Researcher: The starting design is a 68-residue minibinder against a DUF3515 domain-containing protein from Thermomonosporaceae.

The target sequence is: MIGACGDGAVQVPVPQPDTATERLCEGLRLPEKVRGQGRRDTSPSSPLTAAWGSPSIALRCGVPRPATLHPTSQLVTINGIDWFGQPVNRPVTFTAVARQAYVEVTVPPKYNPAGDVLIELGPLIKATIPKKPEGQI

The starting binder sequence is: DEEEFSFNEVAKGFSEEDRNKLAIRYLELNDAEGLRRALEYLRKRFSDSDYERLKEFFEKRLRYLRRQ

Predicted starting complex, target first:
Amino acid sequence: MIGACGDGAVQVPVPQPDTATERLCEGLRLPEKVRGQGRRDTSPSSPLTAAWGSPSIALRCGVPRPATLHPTSQLVTINGIDWFGQPVNRPVTFTAVARQAYVEVTVPPKYNPAGDVLIELGPLIKATIPKKPEGQI
Amino acid sequence: DEEEFSFNEVAKGFSEEDRNKLAIRYLELNDAEGLRRALEYLRKRFSDSDYERLKEFFEKRLRYLRRQ
């Protein structure tokens, strides 16, 4: 993803979750900085989206289950969050799964290693978005 | 085959700190440069036997991704 054109808000598509998921996502308390990068306004404005830096690290809470996520997909656990990576995406994309809301994080290569972003954001997701029942992703 | 050896199973015996650092390198595995950086890190951090096992696993992962 190329960063926002000009000096304005970052263009981040807003997910369309059901009401229960939206309510969970609205509880996220997102940090003012990620990887030292300041928070930016998103367009459209939404409590379900966030962005930091230029080019932007972006978060979308309440995205659909990733189409490529299968029961046997390889997940990577970092500090208790199970992440599903889509490494062919540009920017590279990671989705927190096995929770009652899917939280998508996109990381431009400027911020490699991308896992450091996940380390910073994961605890907030863990504190706010409950796990699905054991065995569900 | 990636299903035979999941990252979480391979990493299970390491400390949480080491598992997180391994995860970071695993998630960056997209090309030969990513593999080179990962192997350099692994060689500096782990015993020879752990290094060889992790190297084999990371190489299998990259081959899998290139077939997608």
């Amino acid at each position: 993803m190329i960063g926002a054109c000009g000096d304005g808000a970052v263009q981040v598509p807003v997910p369309q979750p059901d009401t229960a998921t939206e309510r969970l996502c609205e509880g996220l308390r997102l940090p003012e900085k990620v990887r030292g990068q300041g928070r930016r306004d998103t367009s459209p404005s939404s409590p379900l989206t966030a962005a930091w830096g230029s080019p932007s690290i972006a978060l979308r809470c309440g995205v659909p289950r990733p189409a490529t996520l299968h029961p046997t997909s390889q997940l990577v656990t970092i500090n208790g969050i199970d992440w599903f990576g889509q490494p062919v995406n540009r920017p590279v994309t990671f989705t927190a799964v096995a929770r009652q809301a899917y939280v998508e994080v996109t990381v431009p290569p400027k911020y490699n290693p991308a896992g450091d972003v996940l380390i910073e954001l994961g605890p907030l997701i863990k504190a706010t978005i409950p796990k699905k029942p054991e065995g569900q992703i | 085959d990636e299903e035979e050896f999941s990252f979480n199973e391979v990493a299970k015996g390491f400390s949480e700190e080491d598992r997180n650092k391994l995860a970071i390198r695993y998630l960056e595995l997209n090309d030969a440069e990513g593999l080179r950086r990962a192997l350099e890190y692994l060689r500096k951090r782990f015993s020879d036997s752990d290094y060889e096992r992790l190297k084999e696993f990371f190489e299998k992962r990259l081959r899998y991704l290139r077939r997608q």

How does this binder sit on the target?

Modeller: The structures and outcomes here all come from a structural model, so they are plausible predictions that no measurement has verified. The binder's first two helices make the interface. On helix 1, F7 rests against target V76, and N8 hydrogen bonds to the backbone of target L75 and T77 and to the T77 side chain.

On helix 2, binder N20 hydrogen bonds to target N79, A23 lies against target I78, Y26 against target V76, and L27 against target V76 and F94. Binder I24 covers target P113, G115 and I119, and E28 also leans on that proline.

Researcher: The first round tries E3D, in the binder's N-terminal loop. What happens?

Modeller: Predicted binding is about the same. Glutamate only grazes target Q74, and so does aspartate, which keeps the charge on a shorter side chain. There seems to be little contact to lose. The starting design remains the parent, meaning the best design so far, on which the next substitution is made.

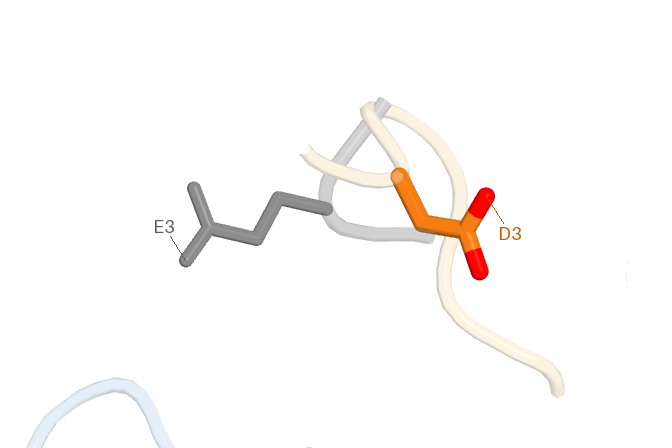
E3D, with the old binder laid onto the new pose, the old side chain gray and the new one orange; target residues, blue in close-ups, are too distant to be drawn here. Only one of the repeated predictions is pictured each time, with dashes for its possible hydrogen bonds; the description keeps to bonds found in a majority of the models.

Researcher: What about an aromatic ring at that position, E3Y?

Modeller: It is predicted to be harmless, with no gain either. The faint contact with target Q74 goes, and tyrosine finds no lasting partner. Position 3 appears to contribute little in this parent, and glutamate stays.

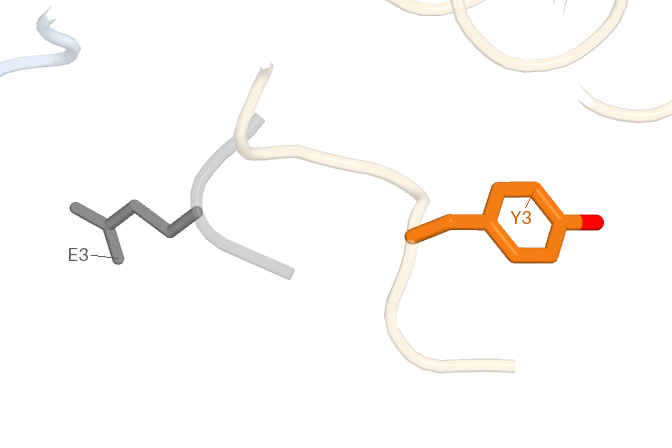
E3Y, with the old binder laid onto the new pose and no target residue near enough to draw.

Researcher: How does E28L, on helix 2, fare?

Modeller: It is predicted to impair binding. Glutamate lies against target P113, whereas the leucine variant has no reliable placement on the target. Leucine might seem a natural partner for proline, but this spot may need a side chain that offers a polar tip as well as carbons to pack with. The parent keeps E28.

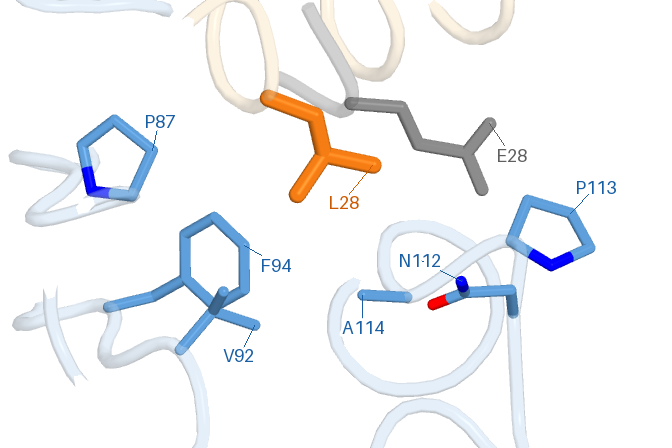
E28L with target P87, V92, F94, N112, P113 and A114.

Researcher: Back in the N-terminal loop, what does E2G do?

Modeller: It leaves predicted binding essentially unchanged. Neither glutamate nor glycine keeps a contact with the target, which is probably why this parent tolerates losing the side chain. The substitution is not carried forward.

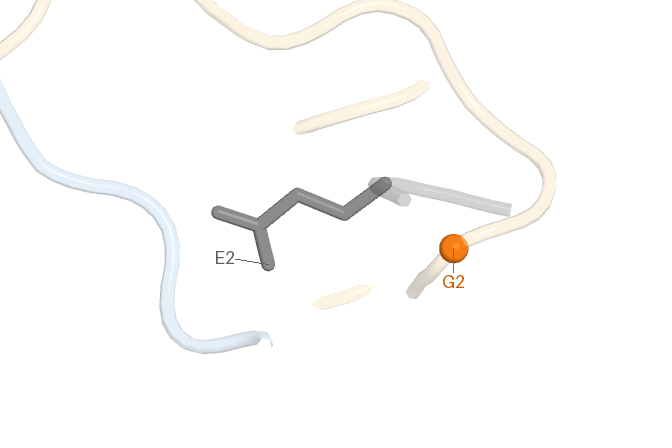
E2G, with the old binder overlaid on the new pose and no target residue within drawing range.

Researcher: And A23I, on helix 2?

Modeller: Predicted binding is much weaker. Alanine's methyl group sits against target I78, and with isoleucine the model cannot settle on a bound arrangement. The likely reason is crowding: where a helix lies close to a target strand, a bulky branched side chain can hold the surfaces apart. A23 stays.

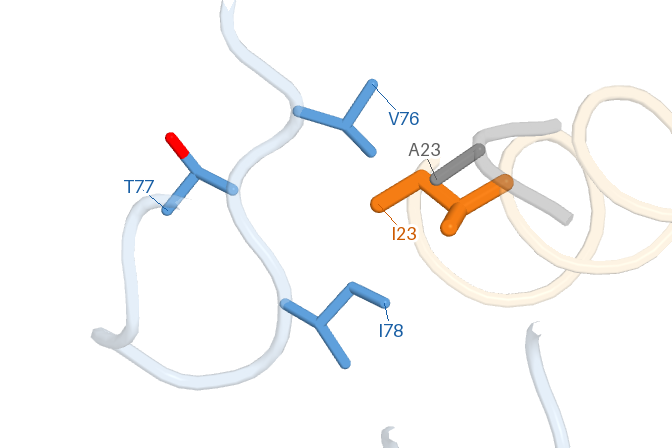
A23I beside target V76, T77 and I78.

Researcher: What comes of F7N, on helix 1?

Modeller: It is predicted to be very harmful. Phenylalanine covers target V76 with a broad nonpolar face, and the asparagine variant has no dependable pose. A small polar amide is presumably a poor replacement for that hydrophobic contact, so the parent keeps F7.

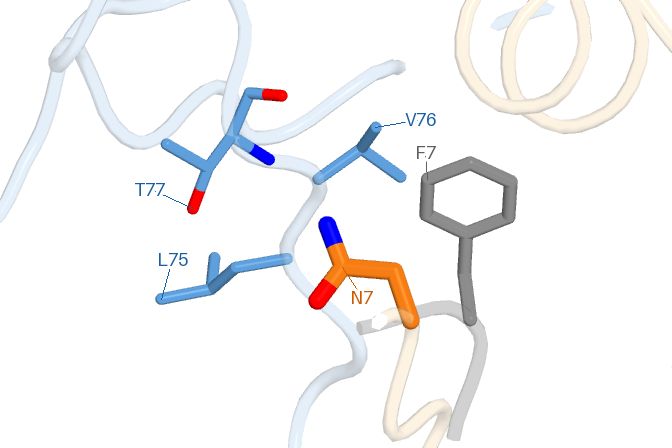
F7N beside target L75, V76 and T77.

Researcher: The next round is S6R, in the loop just before helix 1. What is the outcome?

Modeller: This design is predicted to bind much more tightly. Serine only brushes target Q74, while arginine reaches the backbone of target T72 and S73 and hydrogen bonds to it. Its long side chain ends in hydrogen bond donors, which suit the exposed carbonyls of a loop.

Target Q74 also gains hydrogen bonds from binder E3, Y26 and the backbone of F5. This suggests that arginine helps seat the whole N-terminal segment. The S6R design becomes the parent.

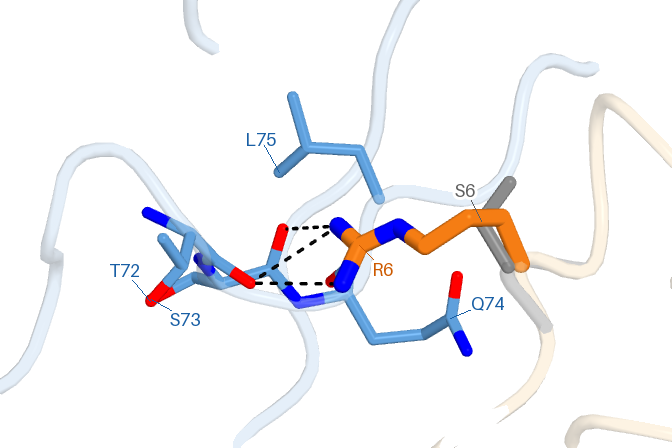
S6R with target T72, S73, Q74 and L75.

Researcher: On that parent, what does N8A do in helix 1?

Modeller: Predicted binding is weaker. Asparagine hydrogen bonds to the backbone of target L75 and T77 and to the T77 side chain, while alanine holds no stable contact. Binder N20 also loses its bond to the backbone of target N79. New contacts form from binder R6, I24 and E28 to target Q74, D116 and A114, respectively, but apparently do not make up for the missing amide. N8 stays.

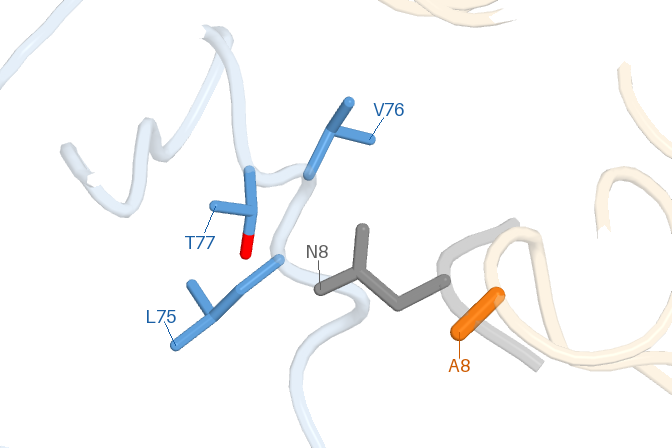
N8A next to target L75, V76 and T77.

Researcher: I24L exchanges one isomer for another on helix 2. How does it fare?

Modeller: It is predicted to impair binding severely. In this parent isoleucine lies against target P113 and G115, and leucine touches both, along with target D116. Those contacts do not explain the loss. Isoleucine branches closer to the backbone and may simply fit this surface better. It is retained.

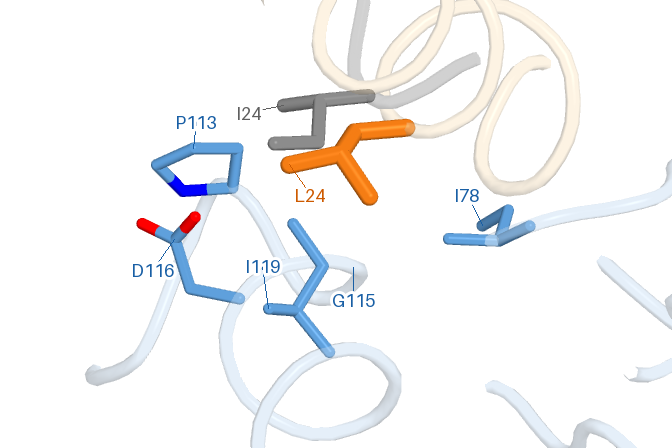
I24L among target I78, P113, G115, D116 and I119.

Researcher: Returning to position 8, what about N8D?

Modeller: That variant is predicted to bind far more weakly. The hydrogen bonds to target L75 and T77 give way to a glancing touch on L75. Aspartate has nearly the shape of asparagine, but it is charged and cannot donate a hydrogen bond to a backbone carbonyl. Together with N8A, this points to a need for the amide itself, which the parent keeps.

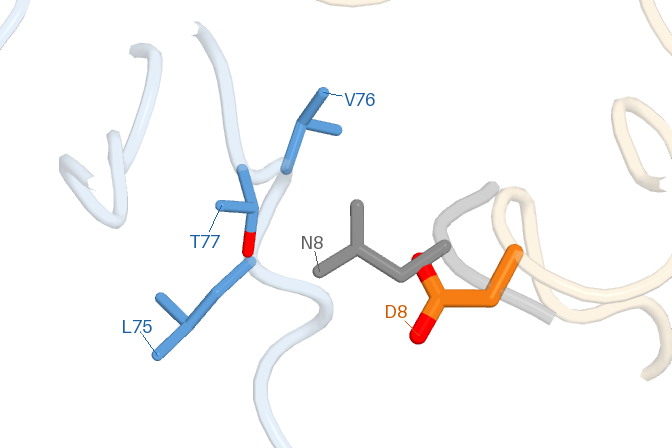
N8D next to target L75, V76 and T77.

Researcher: What happens with E2H in the N-terminal loop?

Modeller: The substitution is predicted to be harmful. In the S6R parent, E2 rests on target T72 and hydrogen bonds to it. Histidine makes no lasting contact, and binder Y26 also stops packing against target Q74. The earlier tolerance of glycine belongs to a parent in which E2 has no partner, so this position seems to matter once the loop is engaged. E2 stays.

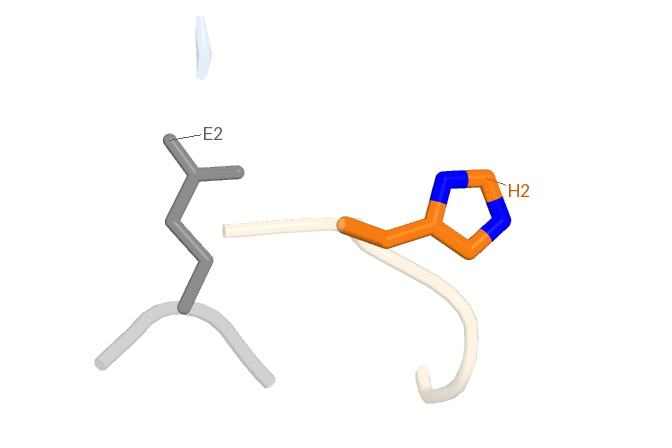
E2H, with the old binder laid onto the new pose and no target residue close enough to show.

Researcher: And R6L, in the same loop?

Modeller: Predicted binding is far weaker. Leucine packs against target Q74, but its side chain cannot make arginine's hydrogen bonds to the backbone of target T72 and S73. Target Q74 gains a hydrogen bond from binder E4 while losing the one from E3 and its packing with Y26. With serine and leucine both well behind arginine, the position seems to need reach and donor groups together. R6 stays.

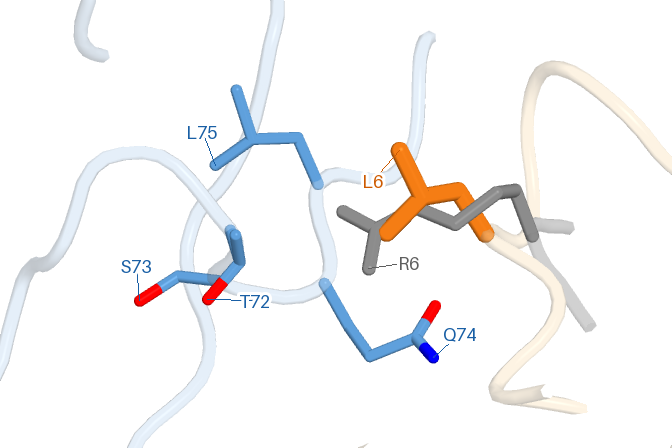
R6L with target T72, S73, Q74 and L75.

Researcher: What does F7S do on helix 1?

Modeller: It is predicted to impair binding greatly. In this parent, F7 packs against target V76 and its backbone hydrogen bonds to target Q74. With serine, the binder has no trustworthy placement. Serine and asparagine both retain that backbone, so the missing ring is the likely cause in each case. The parent is unchanged.

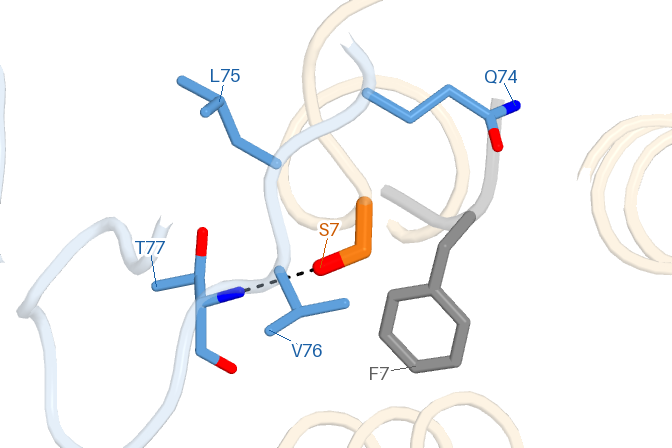
F7S beside target Q74, L75, V76 and T77.

Researcher: Y26F removes a hydroxyl group on helix 2. What follows?

Modeller: It is predicted to improve binding. Tyrosine packs against target Q74 and V76 and hydrogen bonds to Q74, and phenylalanine keeps the packing without the bond. Elsewhere, binder R61 comes to rest on target Q74, and N8 loses its bond to the backbone of target L75.

The ring appears to be the useful part. A hydroxyl must shed water to enter an interface, and its hydrogen bond may not repay that cost here. Y26F joins S6R in the parent.

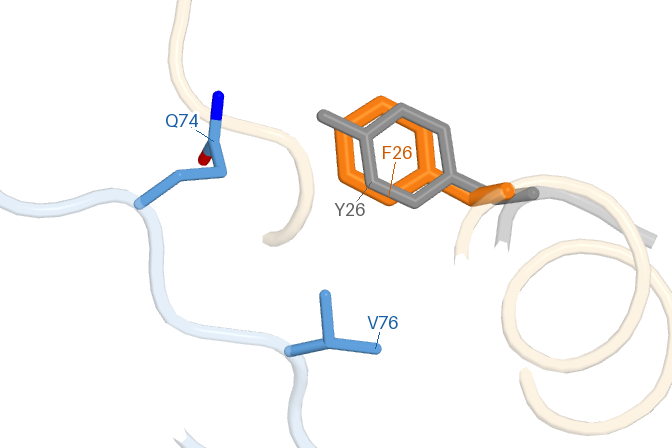
Y26F with target Q74 and V76.

Researcher: What about lysine at that position, F26K?

Modeller: The design is predicted to bind much more weakly. The ring lies across target Q74 and V76, whereas the lysine variant yields no convincing complex. Tyrosine and phenylalanine both offer a flat aromatic surface, which a flexible, charged chain probably cannot replace beside a valine. F26 stays.

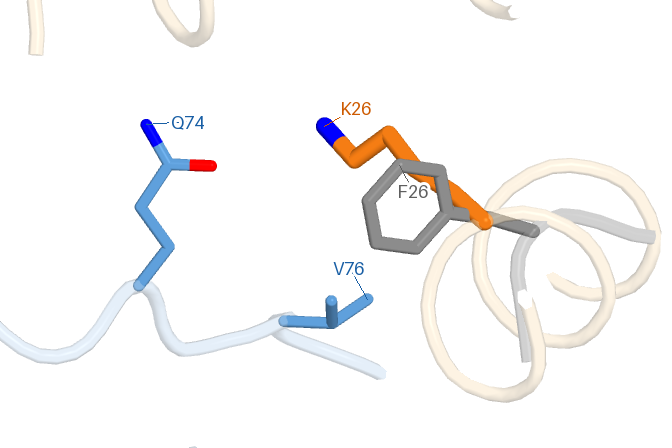
F26K with target Q74 and V76.

Researcher: Moving to helix 4, how does L62Y fare?

Modeller: It is predicted to be helpful. Neither leucine nor tyrosine is in regular contact with the target, so direct contacts do not explain the gain. Binder N30 now packs against target P87, and E3 loses its hydrogen bond to target Q74, which may reflect a shift in how the binder sits. L62Y is carried forward with S6R and Y26F.

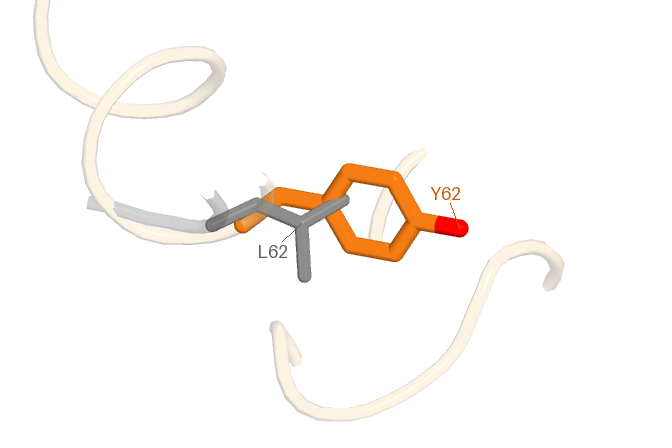
L62Y, with no target residue near enough to draw.

Researcher: And F57L, on the same helix?

Modeller: Here predicted binding is weaker. Phenylalanine just skims target Q74, and leucine has no persistent contact. Binder N30 comes away from target P87, while E28 gains a hydrogen bond to the backbone of target A114. Since so little direct contact is lost at position 57, the larger ring may act by supporting the binder's own packing. The parent keeps F57.

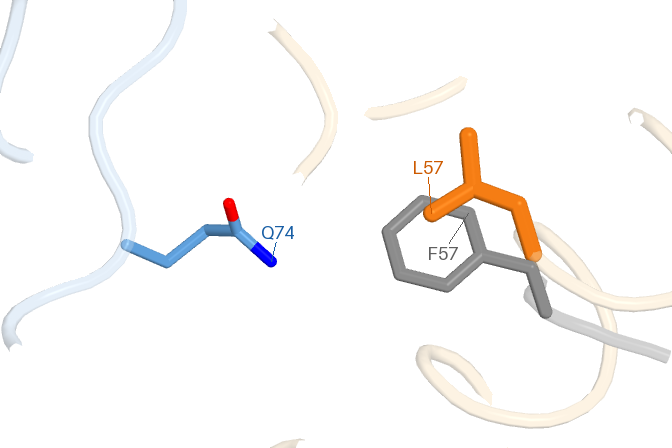
F57L near target Q74.

Researcher: What is the effect of R61H, also on helix 4?

Modeller: It is predicted to be harmless, leaving binding about level. Arginine lies against target Q74, and histidine hardly reaches it, while binder E3 regains its hydrogen bond to that glutamine. The changes may offset each other, or the arginine contact may count for little. The parent stays as it is.

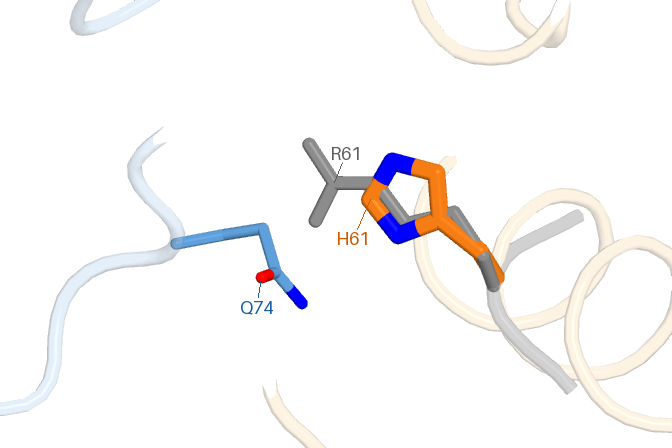
R61H near target Q74.

Researcher: Which design is best overall?

Modeller: The one carrying S6R, Y26F and L62Y. It is predicted to bind much more tightly than the starting design, and its interface is modelled with confidence.

Its sequence is: DEEEFRFNEVAKGFSEEDRNKLAIRFLELNDAEGLRRALEYLRKRFSDSDYERLKEFFEKRYRYLRRQ

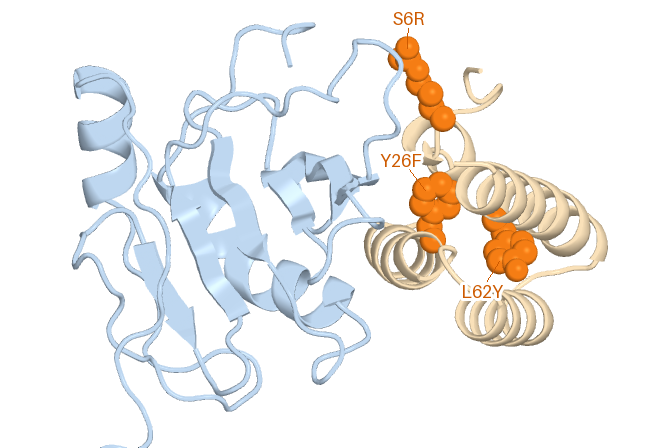
The whole final complex, with the target pale blue, the binder pale orange and the side chains changed by S6R, Y26F and L62Y as orange spheres.

Researcher: So what does this target want from a binder?

Modeller: The predictions favor a closely fitted nonpolar center over target V76 and I78, with phenylalanine at binder positions 7 and 26 and a small alanine at 23. Next to it, around target P113, they prefer isoleucine at 24 and glutamate at 28 over leucine at either. Binder L27 against target V76 and F94, N20 around target N79, and N30 against target P87 also belong to the interface, though no substitution tests them.

They also favor hydrogen bonds along target P71 to T77, especially to its backbone. Binder position 8 calls for asparagine's amide, which bonds to both target L75 and T77 in the final design. Position 6 calls for a long donor such as arginine. Its partner in the final design is the backbone of target P71, so reaching that loop may matter more than the exact bond. Glutamate at binder position 2 is favored once it engages target T72, and the backbone of binder F5 and F7 holds target Q74. Aromatic residues at binder positions 57 and 62 seem to help indirectly, while 3 and 61 tolerate the substitutions tried.

The predictions argue against bulk at 23, small polar residues at 7, lysine at 26, and the loss of donor groups at 6 or 8. They also warn against assuming that a similar side chain will do, since I24L and N8D both sharply weaken predicted binding.